The target was a bacterial YafQ family toxin from a type II toxin-antitoxin system.

Target sequence: MYKIKILKGYKKQYKKLSVDNQMLVDNIVQKLANNERLEEKYQDHKLKGEYKDFRECHIKPDLLLVYQKQENLLILTCVSVGSHSDLFG

Starting nanobody, numbered sequentially along the chain: QWQLVESGGGLVQAGGSLRLSCTASGFTLSDYHMAWYRQTAGNEREWVAFIRKDGSAYYAKSVKGRFTISRDNAKNTVYLQMNSLKPEDTAVYYCATRHFRGDTYDLLHWGQGTPVTVSS

Here is the predicted structure of the unmutated complex.
């Protein structure tokens, strides 16, 4: 449903992930692009402060996906992916 | 325009084998990495097997040693050979592509799936 856009930083981070983690990330991105609600275990939530236009979900305890949905444009942008320290540290 | 069609699913007894096929049309399969996923009712899809353009294959822990992914670029087809099947392998199986390199838009394209039932 949503067109998927990826940022250069995301692409770089994605390539460093294990194959297993890449497959898990792809599944979540596809759910989001199909406008499916993520299960509670993924802790999908809006970020605050300077990142308030973005959302974050926990694919695994230390594998985070940062994304943005622009509902008016039907664009899902994959912003970053990786461990907490990779993204925020 | 781009299509993936899964086939080969069915009913099989535990311990049996099935070979799934995924045929691409509208694009050249050799340009893409390919994957198989599966999904049971009420659960999320989980990855099963992944094959790179160069033929390198990777497997989820739950199927390693029992399933084999392969590709035949001349037939524009990817296969999943499933051996030693267990009731917990019962699912709808989907094949998927991921568009790599030089494109800011990755396309995750899925087929409609082929159901597999493994009876005890």
């Amino acid at each position: 449903m949503y067109k998927i856009k990826i940022l250069k930083g995301y692409k770089k981070q994605y390539k460093k992930l294990s194959v297993d983690n890449q497959m898990l990330v792809d599944n979540i991105v596809q759910k989001l692009a199909n406008n499916e609600r993520l299960e509670e275990k993924y802790q999908d939530h809006k970020l605050k402060g300077e990142y308030k236009d973005f959302r974050e979900c926990h694919i695994k305890p230390d594998l985070l996906l940062v994304y943005q949905k622009q509902e008016n444009l039907l664009i899902l942008t994959c912003v970053s992916v990786g461990s907490h320290s990779d993204l925020f540290g | 325009q781009w299509q993936l069609v899964e086939s080969g699913g069915g009913l099989v007894q535990a311990g049996g084998s099935l070979r799934l096929s995924c045929t691409a049309s509208g694009f050249t399969l050799s340009d893409y990495h390919m994957a198989w996923y599966r999904q049971t009712a009420g659960n999320e899809r989980e990855w099963v097997a992944f094959i790179r353009k160069d033929g390198s294959a990777y497997y989820a822990k739950s199927v390693k040693g029992r399933f084999t992914i392969s590709r035949d670029n001349a037939k524009n087809t990817v296969y999943l050979q499933m051996n030693s099947l267990k009731p917990e392998d019962t699912a709808v199986y989907y094949c998927a592509t991921r568009h790599f390199r030089g494109d800011t838009y990755d396309l995750l394209h899925w087929g409609q799936g082929t159901p597999v039932t493994v009876s005890s």

Every structure and outcome here was computed; none was measured.

## Variant 1: M34V and Y105L

The binder's M34, in CDR1, had no stable target contact, while Y105 in CDR3 rested against toxin I4 and K5. With both swaps in place, the binder was predicted to outperform the starting design and became the reference, the design to beat. V34 stayed uninvolved, whereas L105 touched I4 and hydrogen-bonded to it backbone to backbone. Binder L107 replaced W110 against toxin Q30. Leucine may have fitted better, but neither swap was tested alone.

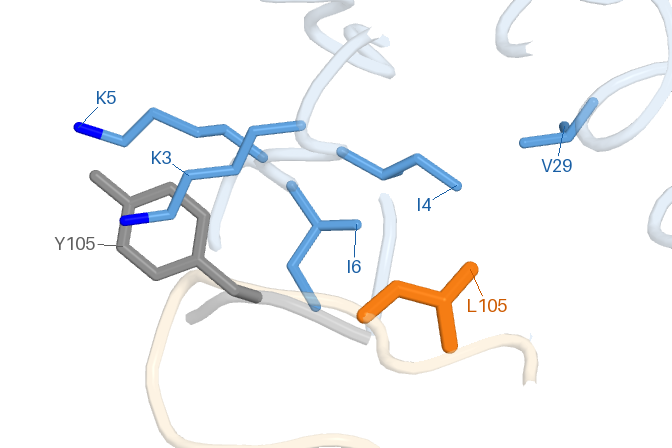
Y105L near toxin I4, K5 and I6, with the old side chain gray, the new one orange and target residues blue. Here and below, any dashes link polar atoms that lie close in one sampled model; some don't hold up in repeat predictions, and the text doesn't count them.

## Variant 2: F50W

F50 in CDR2 lay against toxin V19 and M23. The prediction for F50W: a much worse binder. The complex could not be modelled reliably, perhaps because tryptophan was too bulky for this helical surface.

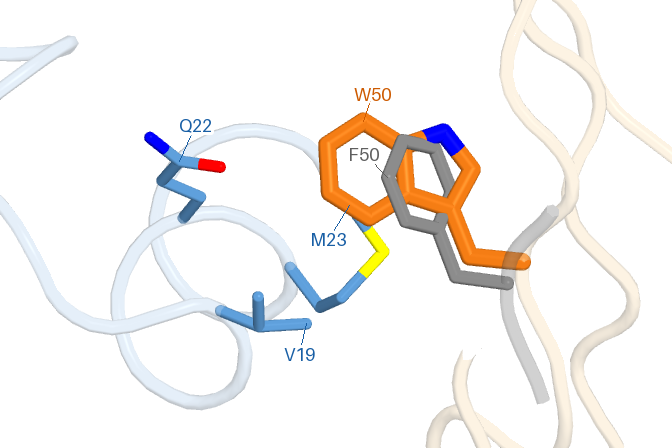
F50W beside toxin V19, Q22 and M23.

## Variant 3: L105V

Binder L105 held toxin I4 through packing and a backbone bond. According to the model, L105V decreased binding. Valine kept both interactions, but binder D103 lost its salt bridge to toxin K5, and L108 replaced L107 against toxin Q30. The shorter side chain may have shifted the loop.

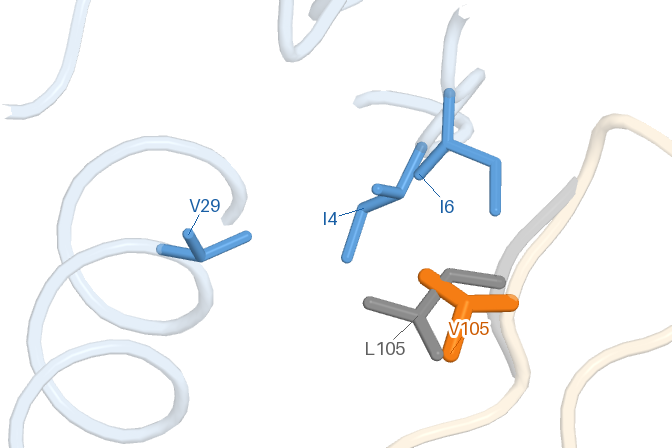
L105V beside toxin I4, I6 and V29.

## Variant 4: H99R

H99 in CDR3 made no lasting target contact. Versus the reference, H99R was predicted to be the stronger binder, and it was kept. Arginine made no lasting contact either, suggesting an indirect effect. Binder L107 and W110 gained toxin V29 and Q30, respectively, while F50 left toxin V19.

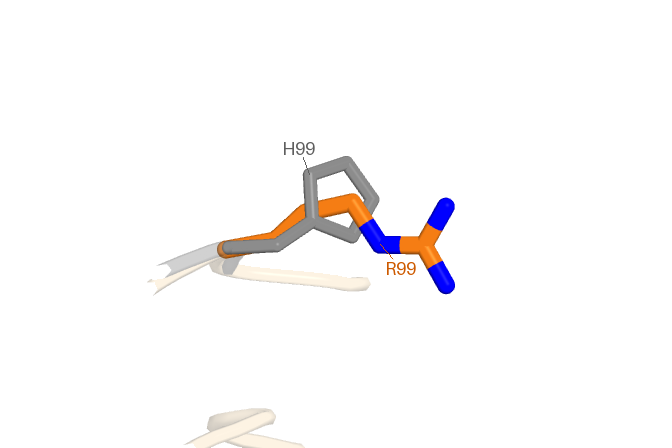
H99R, with no toxin residue near enough to draw.

## Variant 5: R98F and L105E

In CDR3, R98 hydrogen-bonded to toxin Y14 and paired with D26, while L105 touched I4 and I6. This variant's predicted grip was far looser, with no dependable binding geometry. Removing a salt bridge and putting charge against hydrophobic residues could both have contributed.

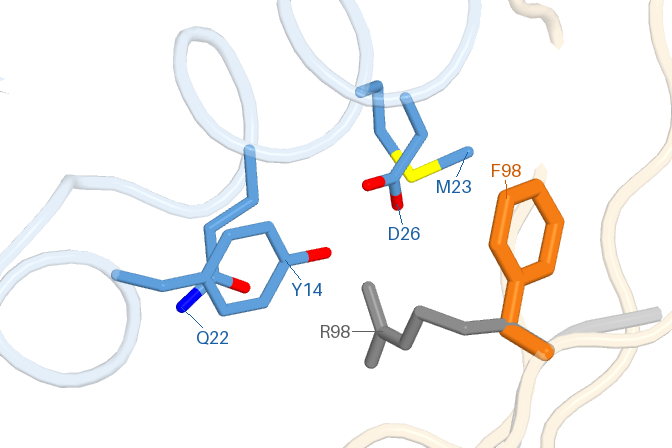
R98F beside toxin Y14, M23 and D26.

## Variant 6: G102F and L105F

G102 in CDR3 grazed toxin I6, and L105 nestled against I4 and I6. In the model, the pair seemed to hurt binding badly. The binder's placement was uncertain; two added rings may have crowded the loop.

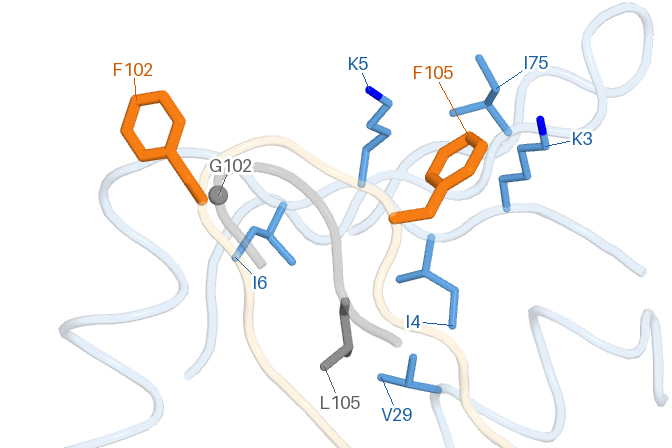
G102F and L105F overlaid on the earlier design's pose, near toxin I4, K5 and I6.

## Variant 7: L105Y and L107I

Both CDR3 leucines touched toxin I4, with L105 also reaching I6 and L107 reaching V29 and Q30. With these swaps, the binder was predicted to fall far short of the reference. Y105 kept I4 and hydrogen-bonded to toxin D26 but left I6, while I107 had no stable contact. The new polar bond apparently could not offset the lost packing.

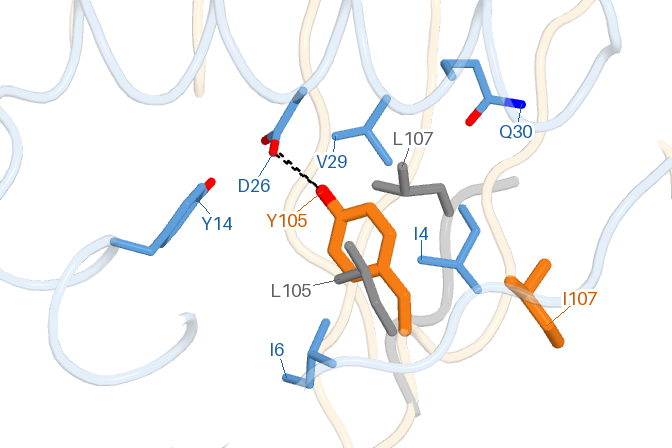
L105Y and L107I near toxin I4, D26, V29 and Q30.

## Variant 8: F100M and L105Y

F100 in CDR3 leaned on toxin I6, K11 and Y14, and L105 on I4 and I6. The computed verdict: a worse binder. Both replacements kept those partners, and Y105 added hydrogen bonds to toxin Y14 and D26, though binder R45 lost a salt bridge to toxin E36. Methionine's flexibility or the cost of burying tyrosine's hydroxyl may have outweighed the gains.

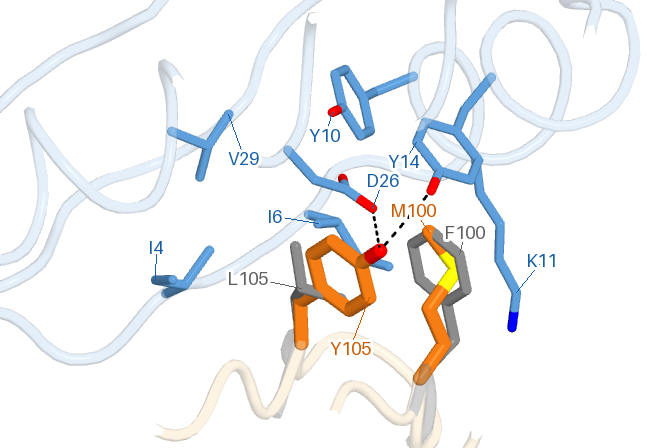
F100M and L105Y near toxin I4, I6, K11, Y14 and D26.

## Variant 9: R98K

Binder R98 engaged toxin Y14 and D26. According to the model, R98K left binding about the same, and the reference stood. Lysine preserved the hydrogen bond and salt bridge, suggesting that either positive side chain sufficed. Packing against Y14 disappeared, as did bonds from binder Y37 and R45 to toxin M23 and E36.

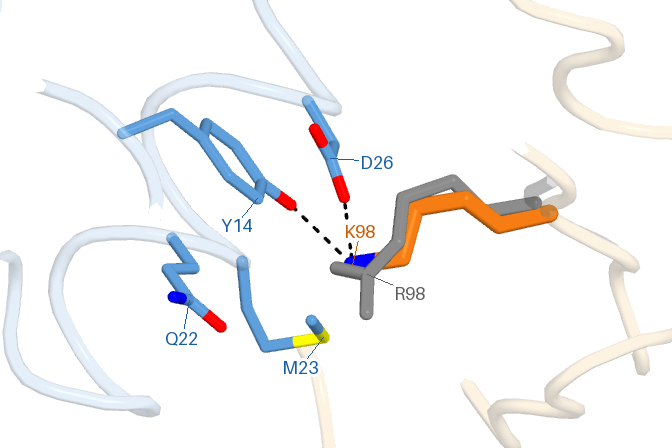
R98K beside toxin Y14 and D26.

## Variant 10: R98K and L108D

The same swap opposite toxin Y14 and D26 came with one at CDR3's L108, which only brushed toxin Q30. This variant was predicted to bind more strongly than the reference and replaced it. K98 bonded as before, and D108 had no regular partner. Since R98K alone was neutral, L108D likely supplied the gain, though the contacts did not explain how.

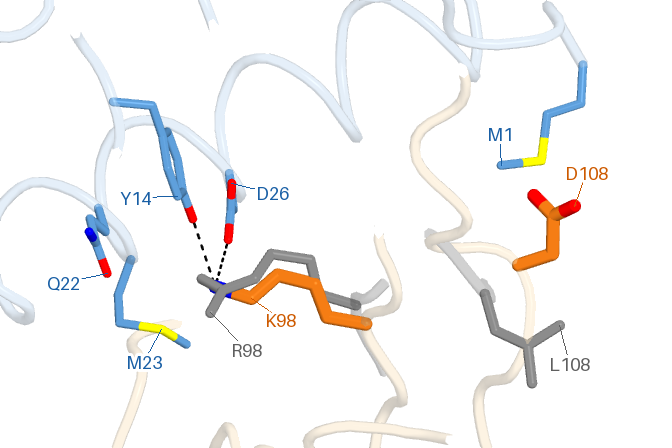
R98K and L108D with toxin M1, Y14 and D26.

## Variant 11: Y58I and L105G

Y58 in CDR2 covered toxin V19, and binder L105 held toxin I4. The modelled grip became much looser, and no trustworthy arrangement emerged. Both swaps removed packing surface, and glycine may also have made CDR3 too flexible.

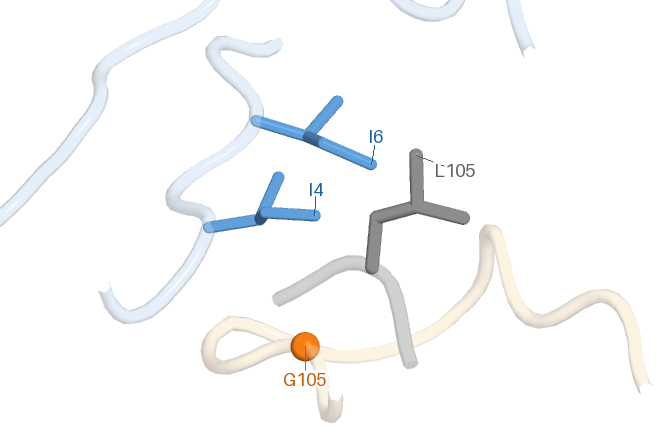
L105G beside toxin I4 and I6.

## Variant 12: G102Y

Binder G102 skimmed toxin I6 and K11. In the prediction, G102Y appeared to hurt binding severely. Tyrosine touched and hydrogen-bonded to toxin K8, but binder E44 and D103 lost salt bridges to K41 and K5, and R45 lost a hydrogen bond to toxin N27. The loop may have needed glycine's small size or flexibility, consistent with variant 6.

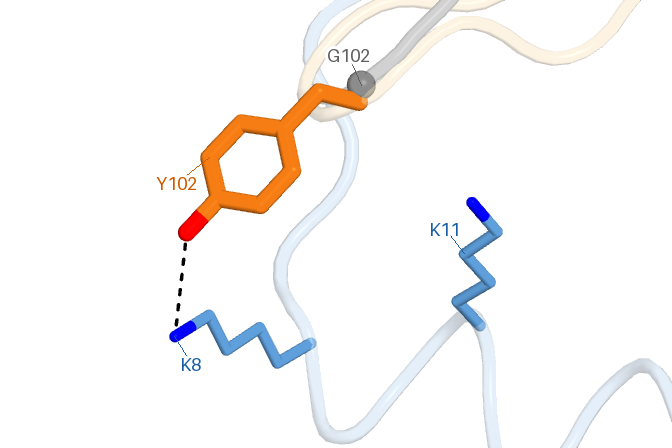
G102Y beside toxin K8 and K11.

## Variant 13: T104Y and D106E

In CDR3, T104 hydrogen-bonded to toxin K5, while D106 lacked a stable contact. With both swaps, the binder outperformed the reference in the model and took its place. Y104 spread across toxin K3, I4 and K5, E106 remained unengaged, and binder D103 lost its K5 salt bridge. The ring's broad cover of this strand plausibly helped, although the swaps were not separated.

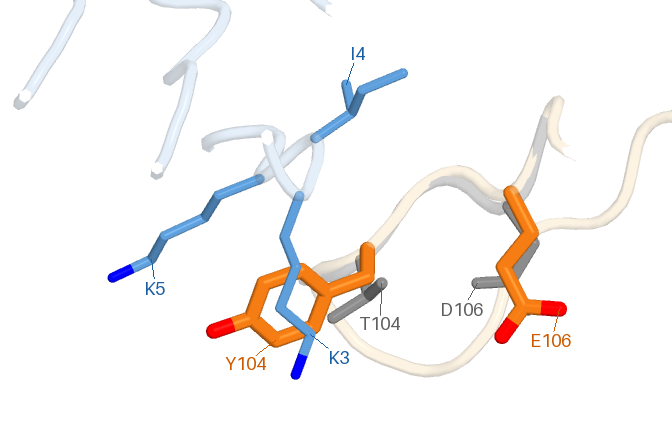
T104Y and D106E near toxin K3, I4 and K5.

## Variant 14: L105F

Binder L105 still packed against toxin I4 and bonded to its backbone. The forecast for L105F: a worse binder. Phenylalanine kept both interactions and reached toxin D26, but binder K98 lost its hydrogen bond to toxin Y14. The larger ring may have disturbed that neighboring polar site.

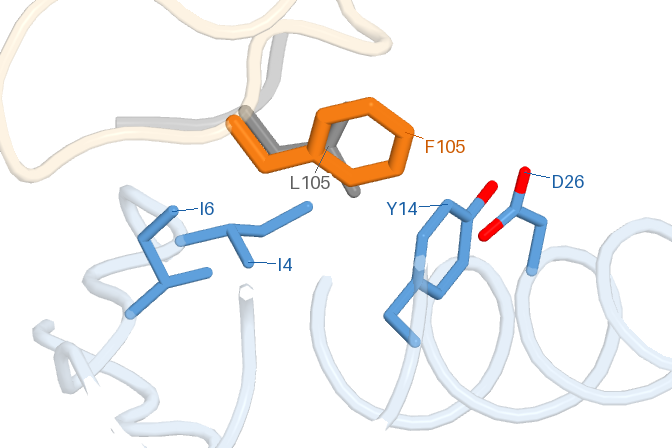
L105F beside toxin I4, Y14 and D26.

## Variant 15: Y104I and L105Y

Binder Y104 spanned toxin K3 to K5, and L105 held I4. According to the model, these swaps sharply decreased binding. I104 retained only K3. Y105 abandoned I4, backbone bond included, for packing against toxin I6 and D26 and hydrogen bonds to Y14 and D26. CDR3 had probably lost its alignment with the toxin's strand.

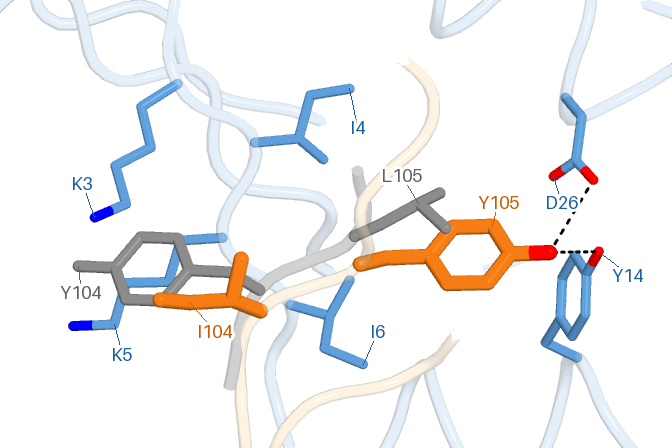
Y104I and L105Y near toxin K3, I4, I6, Y14 and D26.

## Variant 16: A35L and D103P

A35 in CDR1 just reached toxin M23, and D103 in CDR3 shared a backbone hydrogen bond with toxin I6. Against the reference, this variant was predicted to be weaker. Both contacts survived, but binder Y104 slipped off toxin I4. Proline's rigidity or leucine's bulk might have been responsible; the contacts did not settle it.

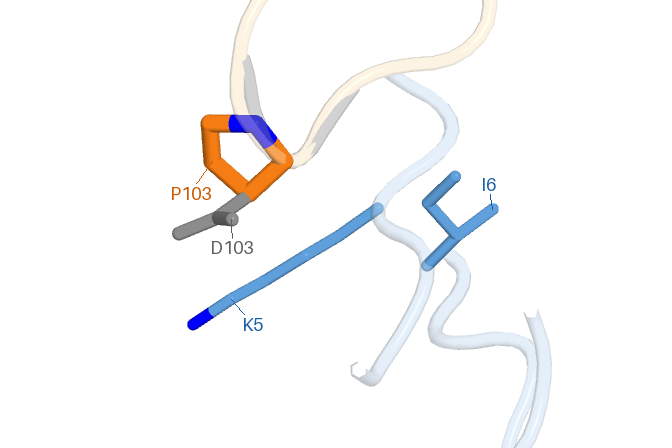
D103P beside toxin K5 and I6.

## Variant 17: K98R and Y104I

Binder K98 bonded to toxin Y14 and D26, while Y104 covered toxin K3, I4 and K5. This variant's computed grip was looser than before. R98 kept both bonds, but I104 missed I4. Because arginine and lysine had earlier performed alike, losing the ring was the likelier cause.

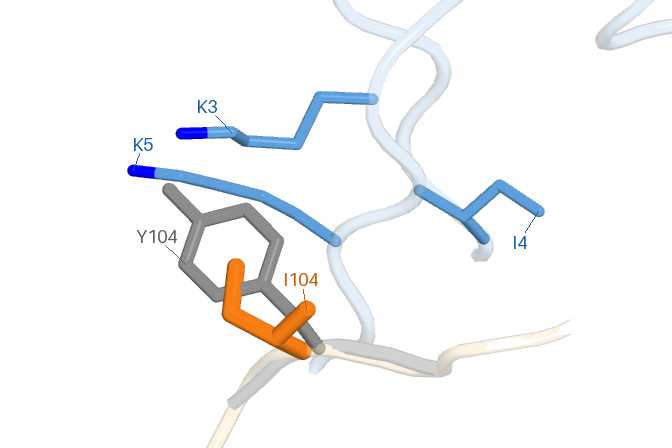
Y104I beside toxin K3, I4 and K5.

## What the predictions favored

Variant 13 was the best design, predicted to bind far better than the start, with a confidently modelled interface. It carried M34V, R98K, H99R, T104Y, Y105L, D106E and L108D.

Final sequence: QWQLVESGGGLVQAGGSLRLSCTASGFTLSDYHVAWYRQTAGNEREWVAFIRKDGSAYYAKSVKGRFTISRDNAKNTVYLQMNSLKPEDTAVYYCATKRFRGDYLELDHWGQGTPVTVSS

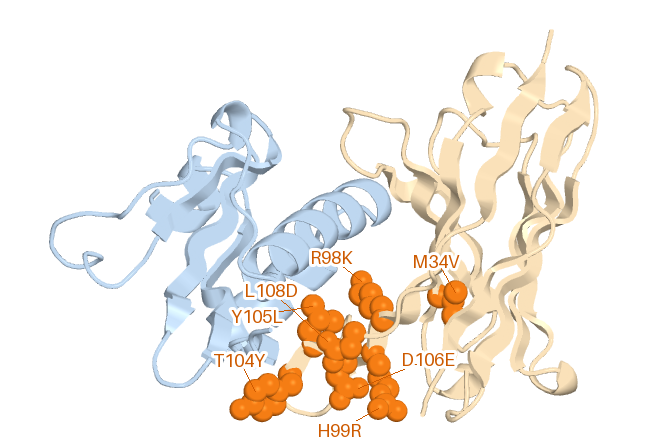
The final complex, with the toxin pale blue, the binder pale orange and side chains changed from the start as orange spheres.

The predictions favored a CDR3 lying along the toxin's K3 to I6 strand, secured by backbone bonds from binder positions 103 and 105. The preferred side chains were tyrosine at 104 and leucine at 105 and 107, with F100 against toxin I6 and Y14. Either lysine or arginine at 98 served toxin Y14 and D26. Binder R99 and probably D108 helped without stable contacts.

Along the toxin's helices, the binder's aromatic W47, F50, Y58 and W110 together covered V19, D20, M23 and Q30. Framework E44 supplied a negative charge for toxin K31 and K41, and R45 hydrogen-bonded to toxin N27.

The predictions argued against tryptophan at binder position 50, a large ring replacing G102, and smaller or aromatic side chains at 105. Extra hydrogen bonds were a poor trade whenever existing packing or salt bridges gave way.